# Mutations in an antibody Fv against an anti-sigma factor antagonist

The antibody Fv covers a largely helical surface of an anti-sigma factor antagonist from Actinomycetes. A loop bearing a phenylalanine and the helix that follows it form one side of this site, and a helical stretch of aliphatic and basic residues forms the other.

Target sequence: MELSLATRVVAAHTVLEVGGEVDVYTAPKLRERIGELLESGVTAVVVDLARVDFMDSTGLGVLVGAQRRARTAGATFGVVCSRESLLKIFRITALDQVLPLYPSVDAATAS

Starting Fv: VH: EVQLVQSGAEVKKPGSSVKVSCKASGGKISYYFISWVRQAPGQGLEWMGVIIALIGVKNYAQKFQGRVTITADESTSTAYMELSSLRSEDTAVYYCARLILFREILDYWGQGTLVTVSS VL: NFMLTQPHSVSESPGKTVTISCTRSSGSIRSSYVQWYQQRPGSAPTTVIYENSKRPSGVPDRFSGSIDSSSNSASLTISGLKTEDEADYYCQSLSDTKLILVFGGGTKLTVL

Folding the sequences together gives this model.
């Protein structure tokens, strides 16, 4: 199990690129990184899941929690997901009605 | 490694309720999708419902809507399935199982709990 | 939503090959993964195939799974049949629109 995290700036958004597997062992690293971004004062966070191969319930919990934290911090929060297997998970759990989902970074960063 | 250990067999009268427990030993139950599946004697597997307490998601099979309640207790790492208004046709082995949603599999199963409903 | 239909029973001699079908009633078989479970009398089900064709660790390679879009079905194939393969077999899929698990009716495999 491995997780890769990298940040970049696109159109005044901080894009957190996530790759690999998000599970009980790796989700704390993702949660911590999002928290650090929000505490650093960034006002727009995008989590890009394009390279995520697997996500369990702990990963879903991190994303739900991150949106809540961003709202409290006055920051915008978006999730990039185009992989049908992950989109299915968001759809059947109805989390697509809770999380701001975008098909691409370009779409998520178009203000 | 996760183990799911269920409560013991029960004998119930028609009209009563039963509450079956499912304890996880190797993780926190609230982080799992826990599904409940029953099997009447000589019959197939019948899905009853699922819960994931961490994110507040649950769903029940239409057949059991109104009679089944599935819950989880983080402090004891235990999921529960309660079935009310029992009838003789509710006699079955009741299983809990962990659903890995992304892989769509029930990967760990409890040992099963026989519930017998008789007058 | 959809149903998964399996034959009620199949039988075959030791050393031979058997195929158990699982036909989806509506929507594409490809829209969800198909799992196969083995259940011996008195025991909980155990996984023999997941994600259409993958085997868990410890499951022999004589167990294989496949899907066929033209018949909208999945198949479990067991080659080199052994008497220990005598069990009930269930296919299962997750709904593609709701958090609902669907099981096939089950197939009793008898090894003569």

Every complex described here is a computed model, and every binding outcome is a prediction rather than a measurement. Residues are numbered sequentially along each chain, without an antibody scheme. Each variant is compared with the parent sequence, the best design up to that point.

## Heavy-chain Y31->D and V57->I

Heavy-chain Y31 in CDR-H1 makes a backbone hydrogen bond to target S57 and rests against T58, while heavy-chain V57 in CDR-H2 only grazes target T93. The pair is predicted to stabilize the complex, and both mutations enter the parent sequence.

Aspartate preserves the tyrosine's contacts, and isoleucine now lies against target T93 and L95. Its extra carbon plausibly fills hydrophobic space, although the two mutations' effects cannot be separated.

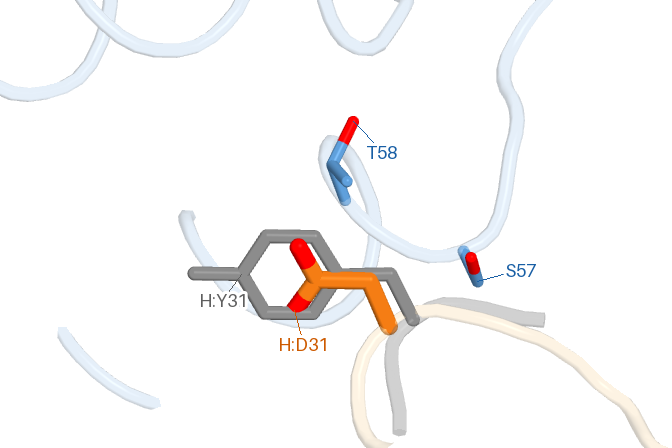
Heavy-chain Y31->D is shown with the old side chain in gray, the new one in orange, and target S57 and T58 in blue. The close-ups each come from a single predicted structure, whose polar contacts are dashed; some don't hold up in repeat predictions, and the text doesn't count them.

## Heavy-chain I52->A and light-chain S95->G

Heavy-chain I52 in CDR-H2 contacts target S57, and light-chain S95 in CDR-L3 brushes target K88 and I92. The modelled interface holds about level, and the parent sequence stays.

Glycine remains peripheral and alanine has no lasting contact. Nearby, some packing against target I92 and L95 disappears, while heavy-chain F102 reaches target I89. These shifts may offset one another.

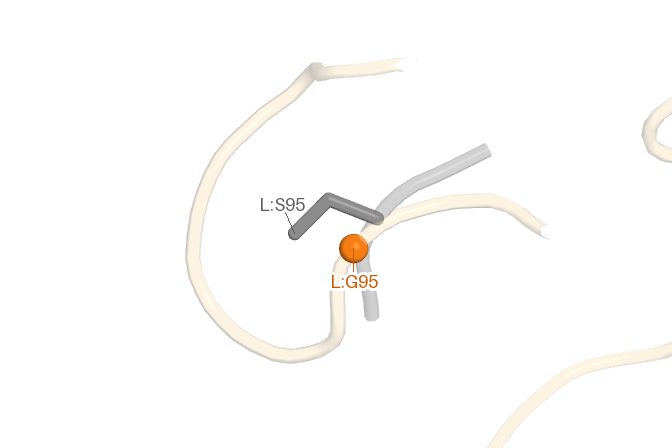
Light-chain S95->G is shown, with no target residue near enough to draw.

## Light-chain S32->N

Light-chain S32 in CDR-L1 hydrogen-bonds to target K88. The variant is expected to be a weaker binder and is set aside.

Asparagine keeps the hydrogen bond, but light-chain L94 loses its contact with target I92. The larger amide may displace the neighboring loop.

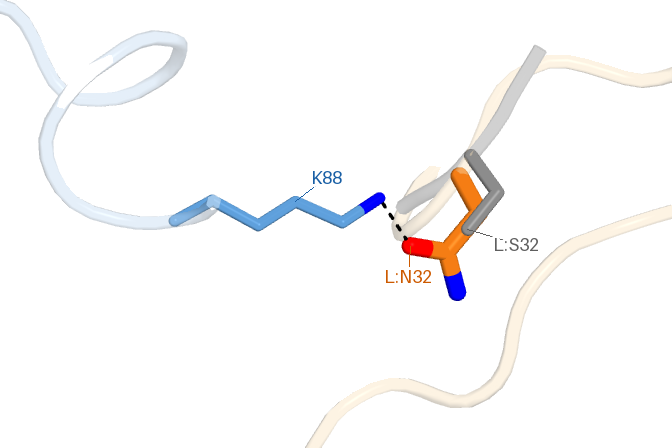
Light-chain S32->N appears beside target K88.

## Light-chain L94->E and L99->I

In CDR-L3, light-chain L94 sits against target I92, which light-chain L99 touches only lightly. The modelled interface deteriorates sharply, and neither mutation is kept.

The Fv cannot be placed reliably, so the new contacts are unknown. A carboxylate beside hydrophobic target I92 is a likely liability, though the altered branching at light-chain position 99 could also matter.

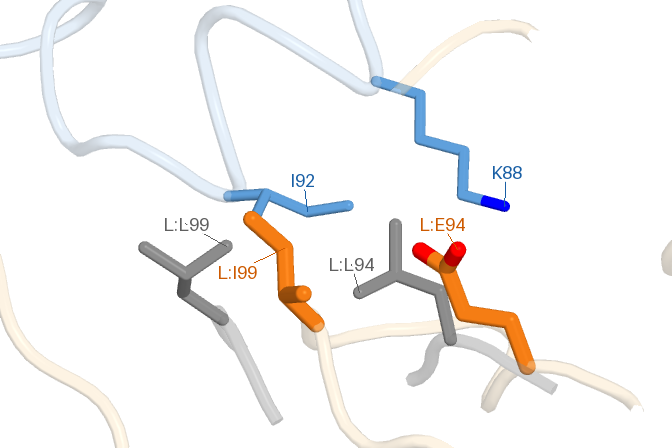
Light-chain L94->E and L99->I are drawn with target K88 and I92.

## Heavy-chain Y32->V and L54->W

Heavy-chain Y32 in CDR-H1 skims target S57, and heavy-chain L54 in CDR-H2 covers target G61. These mutations are predicted to destabilize the complex and are dropped.

Both replacements keep those contacts, but heavy-chain D31, I100 and F102 disengage from target T58, F54 and D53, respectively. Glycine leaves the helix backbone exposed, and a bulky indole against it may prop the Fv away.

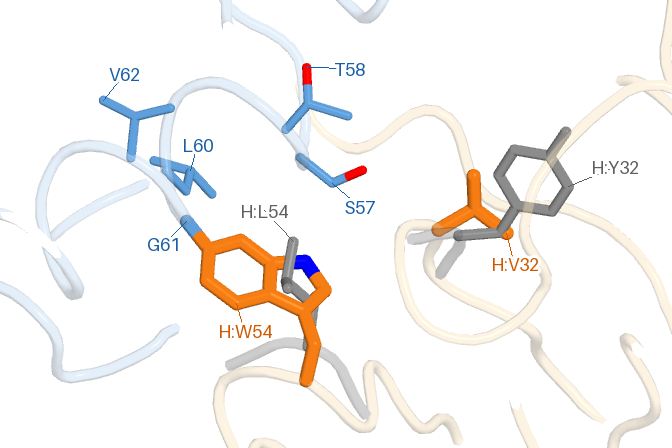
Heavy-chain L54->W and Y32->V appear with target S57, T58, L60, G61 and V62.

## Heavy-chain D31->P and I57->E

Heavy-chain D31 makes the backbone hydrogen bond to target S57 and touches T58, while heavy-chain I57 meets target T93 and L95. A much weaker binder is expected, so the parent sequence stands.

Proline retains the bond but leaves target T58, and glutamate finds no steady partner. Heavy-chain I52 shifts from target S57 to T93, and heavy-chain I55 loses target L60. Charge probably suits the patch around target L95 poorly, and proline may also constrain CDR-H1.

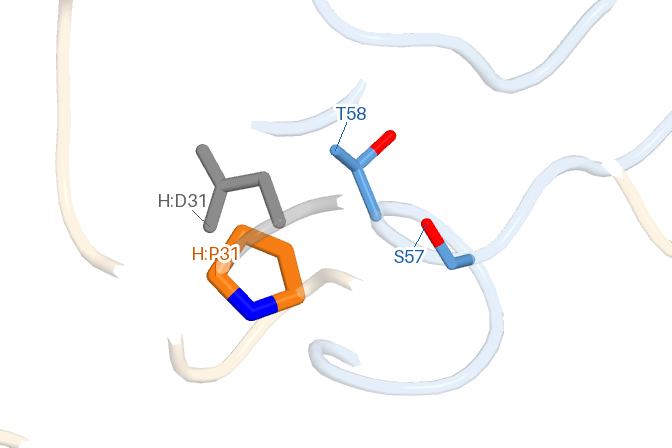
Heavy-chain D31->P is shown next to target S57 and T58.

## Heavy-chain I55->S and F102->I

Heavy-chain I55 in CDR-H2 contacts target L60 and L95, and heavy-chain F102 in CDR-H3 nestles among target D53, F54, S85 and L86. The pair is predicted to destabilize the complex severely and is discarded.

No dependable binding arrangement emerges. Both mutations remove nonpolar surface from well-packed positions, so either could be responsible.

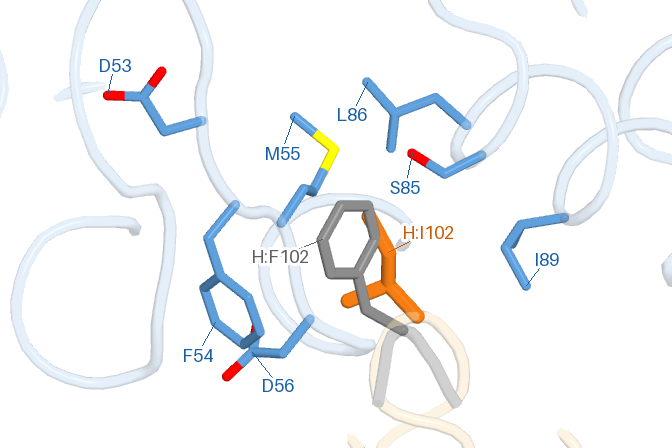
Heavy-chain F102->I is drawn among target residues including D53, F54, S85, L86 and I89.

## Heavy-chain Y32->L and light-chain K98->F

Heavy-chain Y32 has only glancing contact with target S57, as does light-chain K98 in CDR-L3 with target I92. The modelled interface deteriorates greatly, leaving the parent sequence in place.

Both new residues stay marginal, and heavy-chain I52 loses target S57. The contacts do not explain so large an effect.

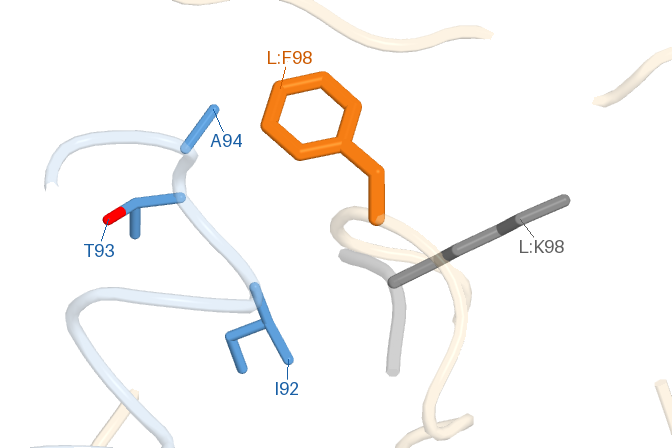
Light-chain K98->F appears with target I92, T93 and A94.

## Heavy-chain L54->Q and light-chain T97->W

Heavy-chain L54 lies over target G61, while light-chain T97 in CDR-L3 just reaches target R91 and I92. This variant is expected to be a weaker binder and is not retained.

Glutamine moves to target T58, tryptophan leans on target R91, and heavy-chain I52 parts from target S57. The added aromatic contact may not repay the loss of nonpolar cover over target G61.

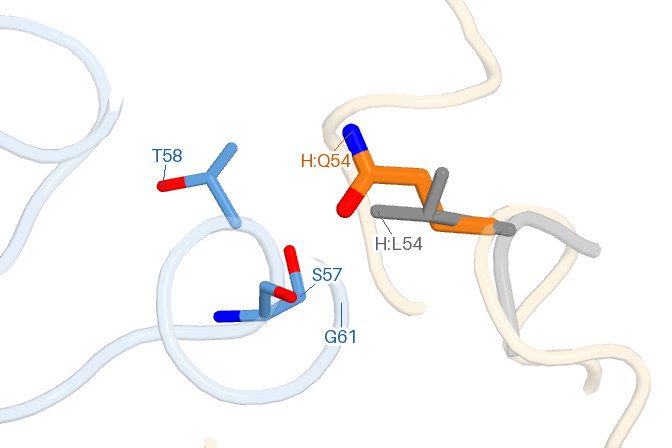
Heavy-chain L54->Q is shown with target S57, T58 and G61.

## Light-chain S31->M and L99->Y

Light-chain S31 in CDR-L1 forms a backbone hydrogen bond to target K88, and light-chain L99 grazes target I92. Together the mutations are predicted to destabilize the complex markedly, and both are dropped.

The resulting model is too uncertain to assign contacts. Both side chains grow, so crowding against the target helix is one possibility.

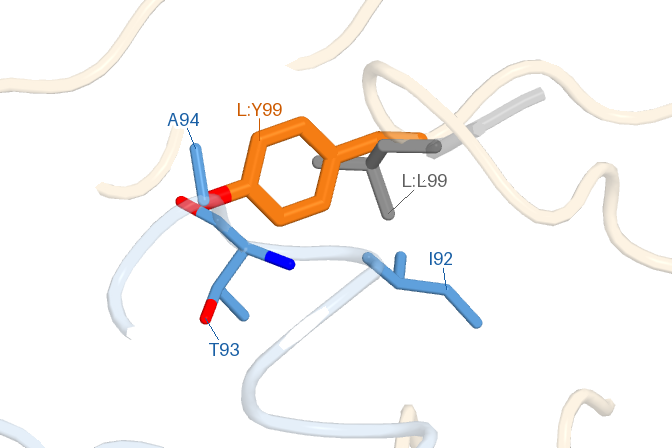
Light-chain L99->Y is drawn beside target I92, T93 and A94.

## Heavy-chain D31->F and L101->F

Heavy-chain D31 engages target S57 and T58, and heavy-chain L101 in CDR-H3 bridges target I89 and I92. The variant is expected to be a far weaker binder, and the parent sequence remains.

Heavy-chain F31 keeps the earlier contacts and adds target V24, whereas heavy-chain F101 holds target I89 but loses I92. A flat ring may fit between these isoleucines less well than leucine, though neither mutation is tested alone.

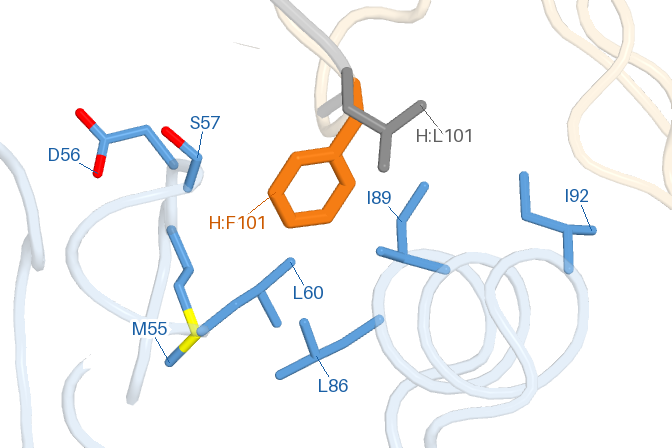
Heavy-chain L101->F appears among target residues including M55, L60, L86, I89 and I92.

## Heavy-chain I57->Y and I100->D

Heavy-chain I57 rests on target T93 and L95, and heavy-chain I100 in CDR-H3 on target F54. The modelled interface deteriorates steeply, so neither mutation goes forward.

The Fv's position becomes uncertain. Burying aspartate against a phenyl ring would be costly, and tyrosine may be too large for the space isoleucine fills.

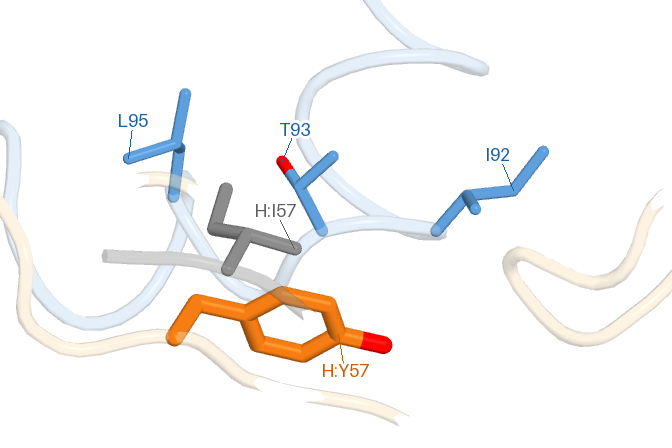
Heavy-chain I57->Y is shown with target I92, T93 and L95.

## Heavy-chain R103->Y

Heavy-chain R103 in CDR-H3 lies against target F54. The mutation is predicted to stabilize the complex and joins the parent sequence.

Tyrosine keeps the same partner, and heavy-chain F102 gains target I89. That gain also occurs in variants predicted to be weaker, so the likelier explanation is favorable ring-to-ring packing with no charge to desolvate.

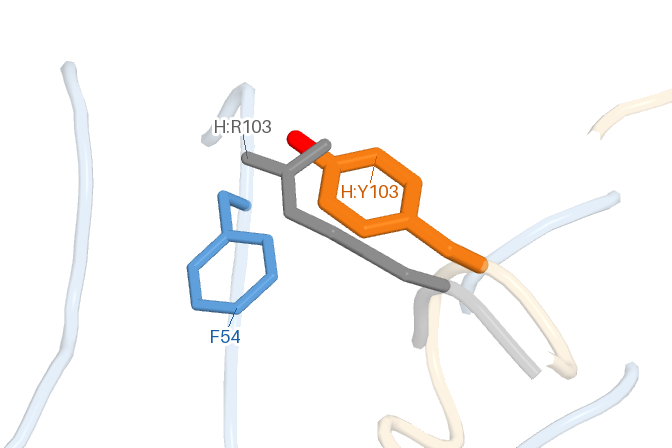
Heavy-chain R103->Y is drawn against target F54.

## Heavy-chain I52->L

Heavy-chain I52 contacts target S57. With leucine there, the modelled interface improves, and the mutation is carried forward.

Leucine still meets target S57, but its neighbors resettle: heavy-chain F33 gains target L60, heavy-chain L54 moves from target T58 to G61, and heavy-chain I55 reaches target V64. Since the earlier alanine-containing variant is about neutral, the benefit probably comes from shape more than size, with leucine's branching letting the loops seat along the helix.

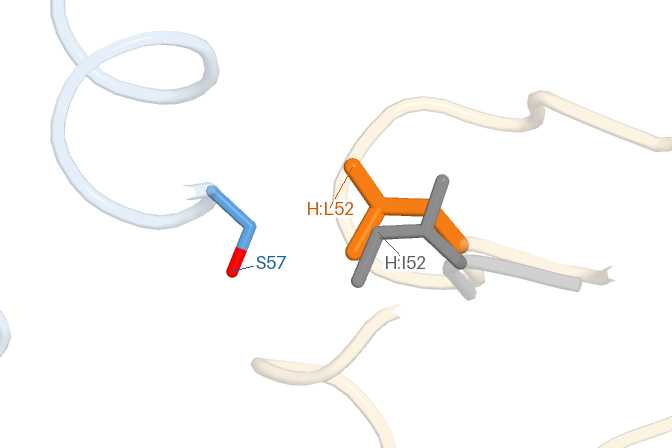
Heavy-chain I52->L appears beside target S57.

## The design with heavy-chain Y31->D, I52->L, V57->I and R103->Y

The best design overall carries these four mutations and the original light chain. Its interface is modelled with confidence, and it is expected to be a much stronger binder than the starting Fv.

Final Fv: VH: EVQLVQSGAEVKKPGSSVKVSCKASGGKISDYFISWVRQAPGQGLEWMGVILALIGIKNYAQKFQGRVTITADESTSTAYMELSSLRSEDTAVYYCARLILFYEILDYWGQGTLVTVSS VL: NFMLTQPHSVSESPGKTVTISCTRSSGSIRSSYVQWYQQRPGSAPTTVIYENSKRPSGVPDRFSGSIDSSSNSASLTISGLKTEDEADYYCQSLSDTKLILVFGGGTKLTVL

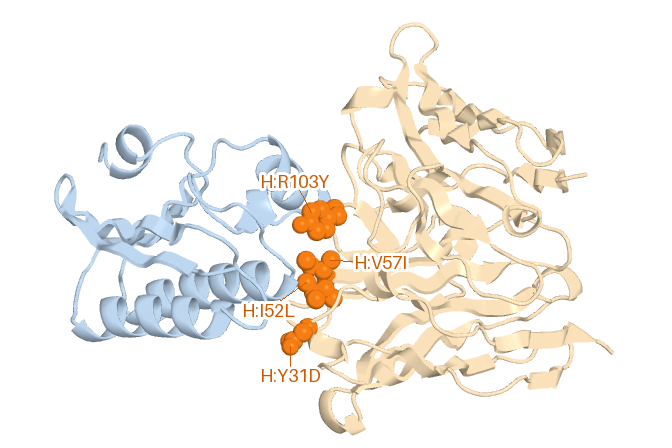
The whole final complex is shown with the target in pale blue, the Fv in pale orange and the mutated side chains as orange spheres.

## What the target wants from a binder

The predictions favor a hydrophobic CDR-H3 across target F54, L86, I89 and I92, with aliphatic heavy-chain I100 and L101 followed by aromatic F102 and Y103. In CDR-H2 they favor medium-sized aliphatic side chains, heavy-chain L52, L54, I55 and I57, covering target S57, L60, G61, V64, T93 and L95. Light-chain L94 and L99 complete the packing around target I92.

Polar contacts border this core. Target K88 forms a salt bridge with heavy-chain E104 and hydrogen bonds with the small light-chain S31 and S32. Backbone hydrogen bonds link heavy-chain D31 to target S57, and light-chain D96 and L99 to target R91 and I92, respectively.

The predictions disfavor acidic residues at hydrophobic contacts, smaller side chains at heavy-chain positions 55 and 102, large aromatics in place of the aliphatic contacts, and enlargement of the serines beside target K88. Even peripheral heavy-chain Y32 and light-chain K98 are risky to change. Apart from light-chain S32->N, these cautions rest on paired mutations and are less certain for any single position.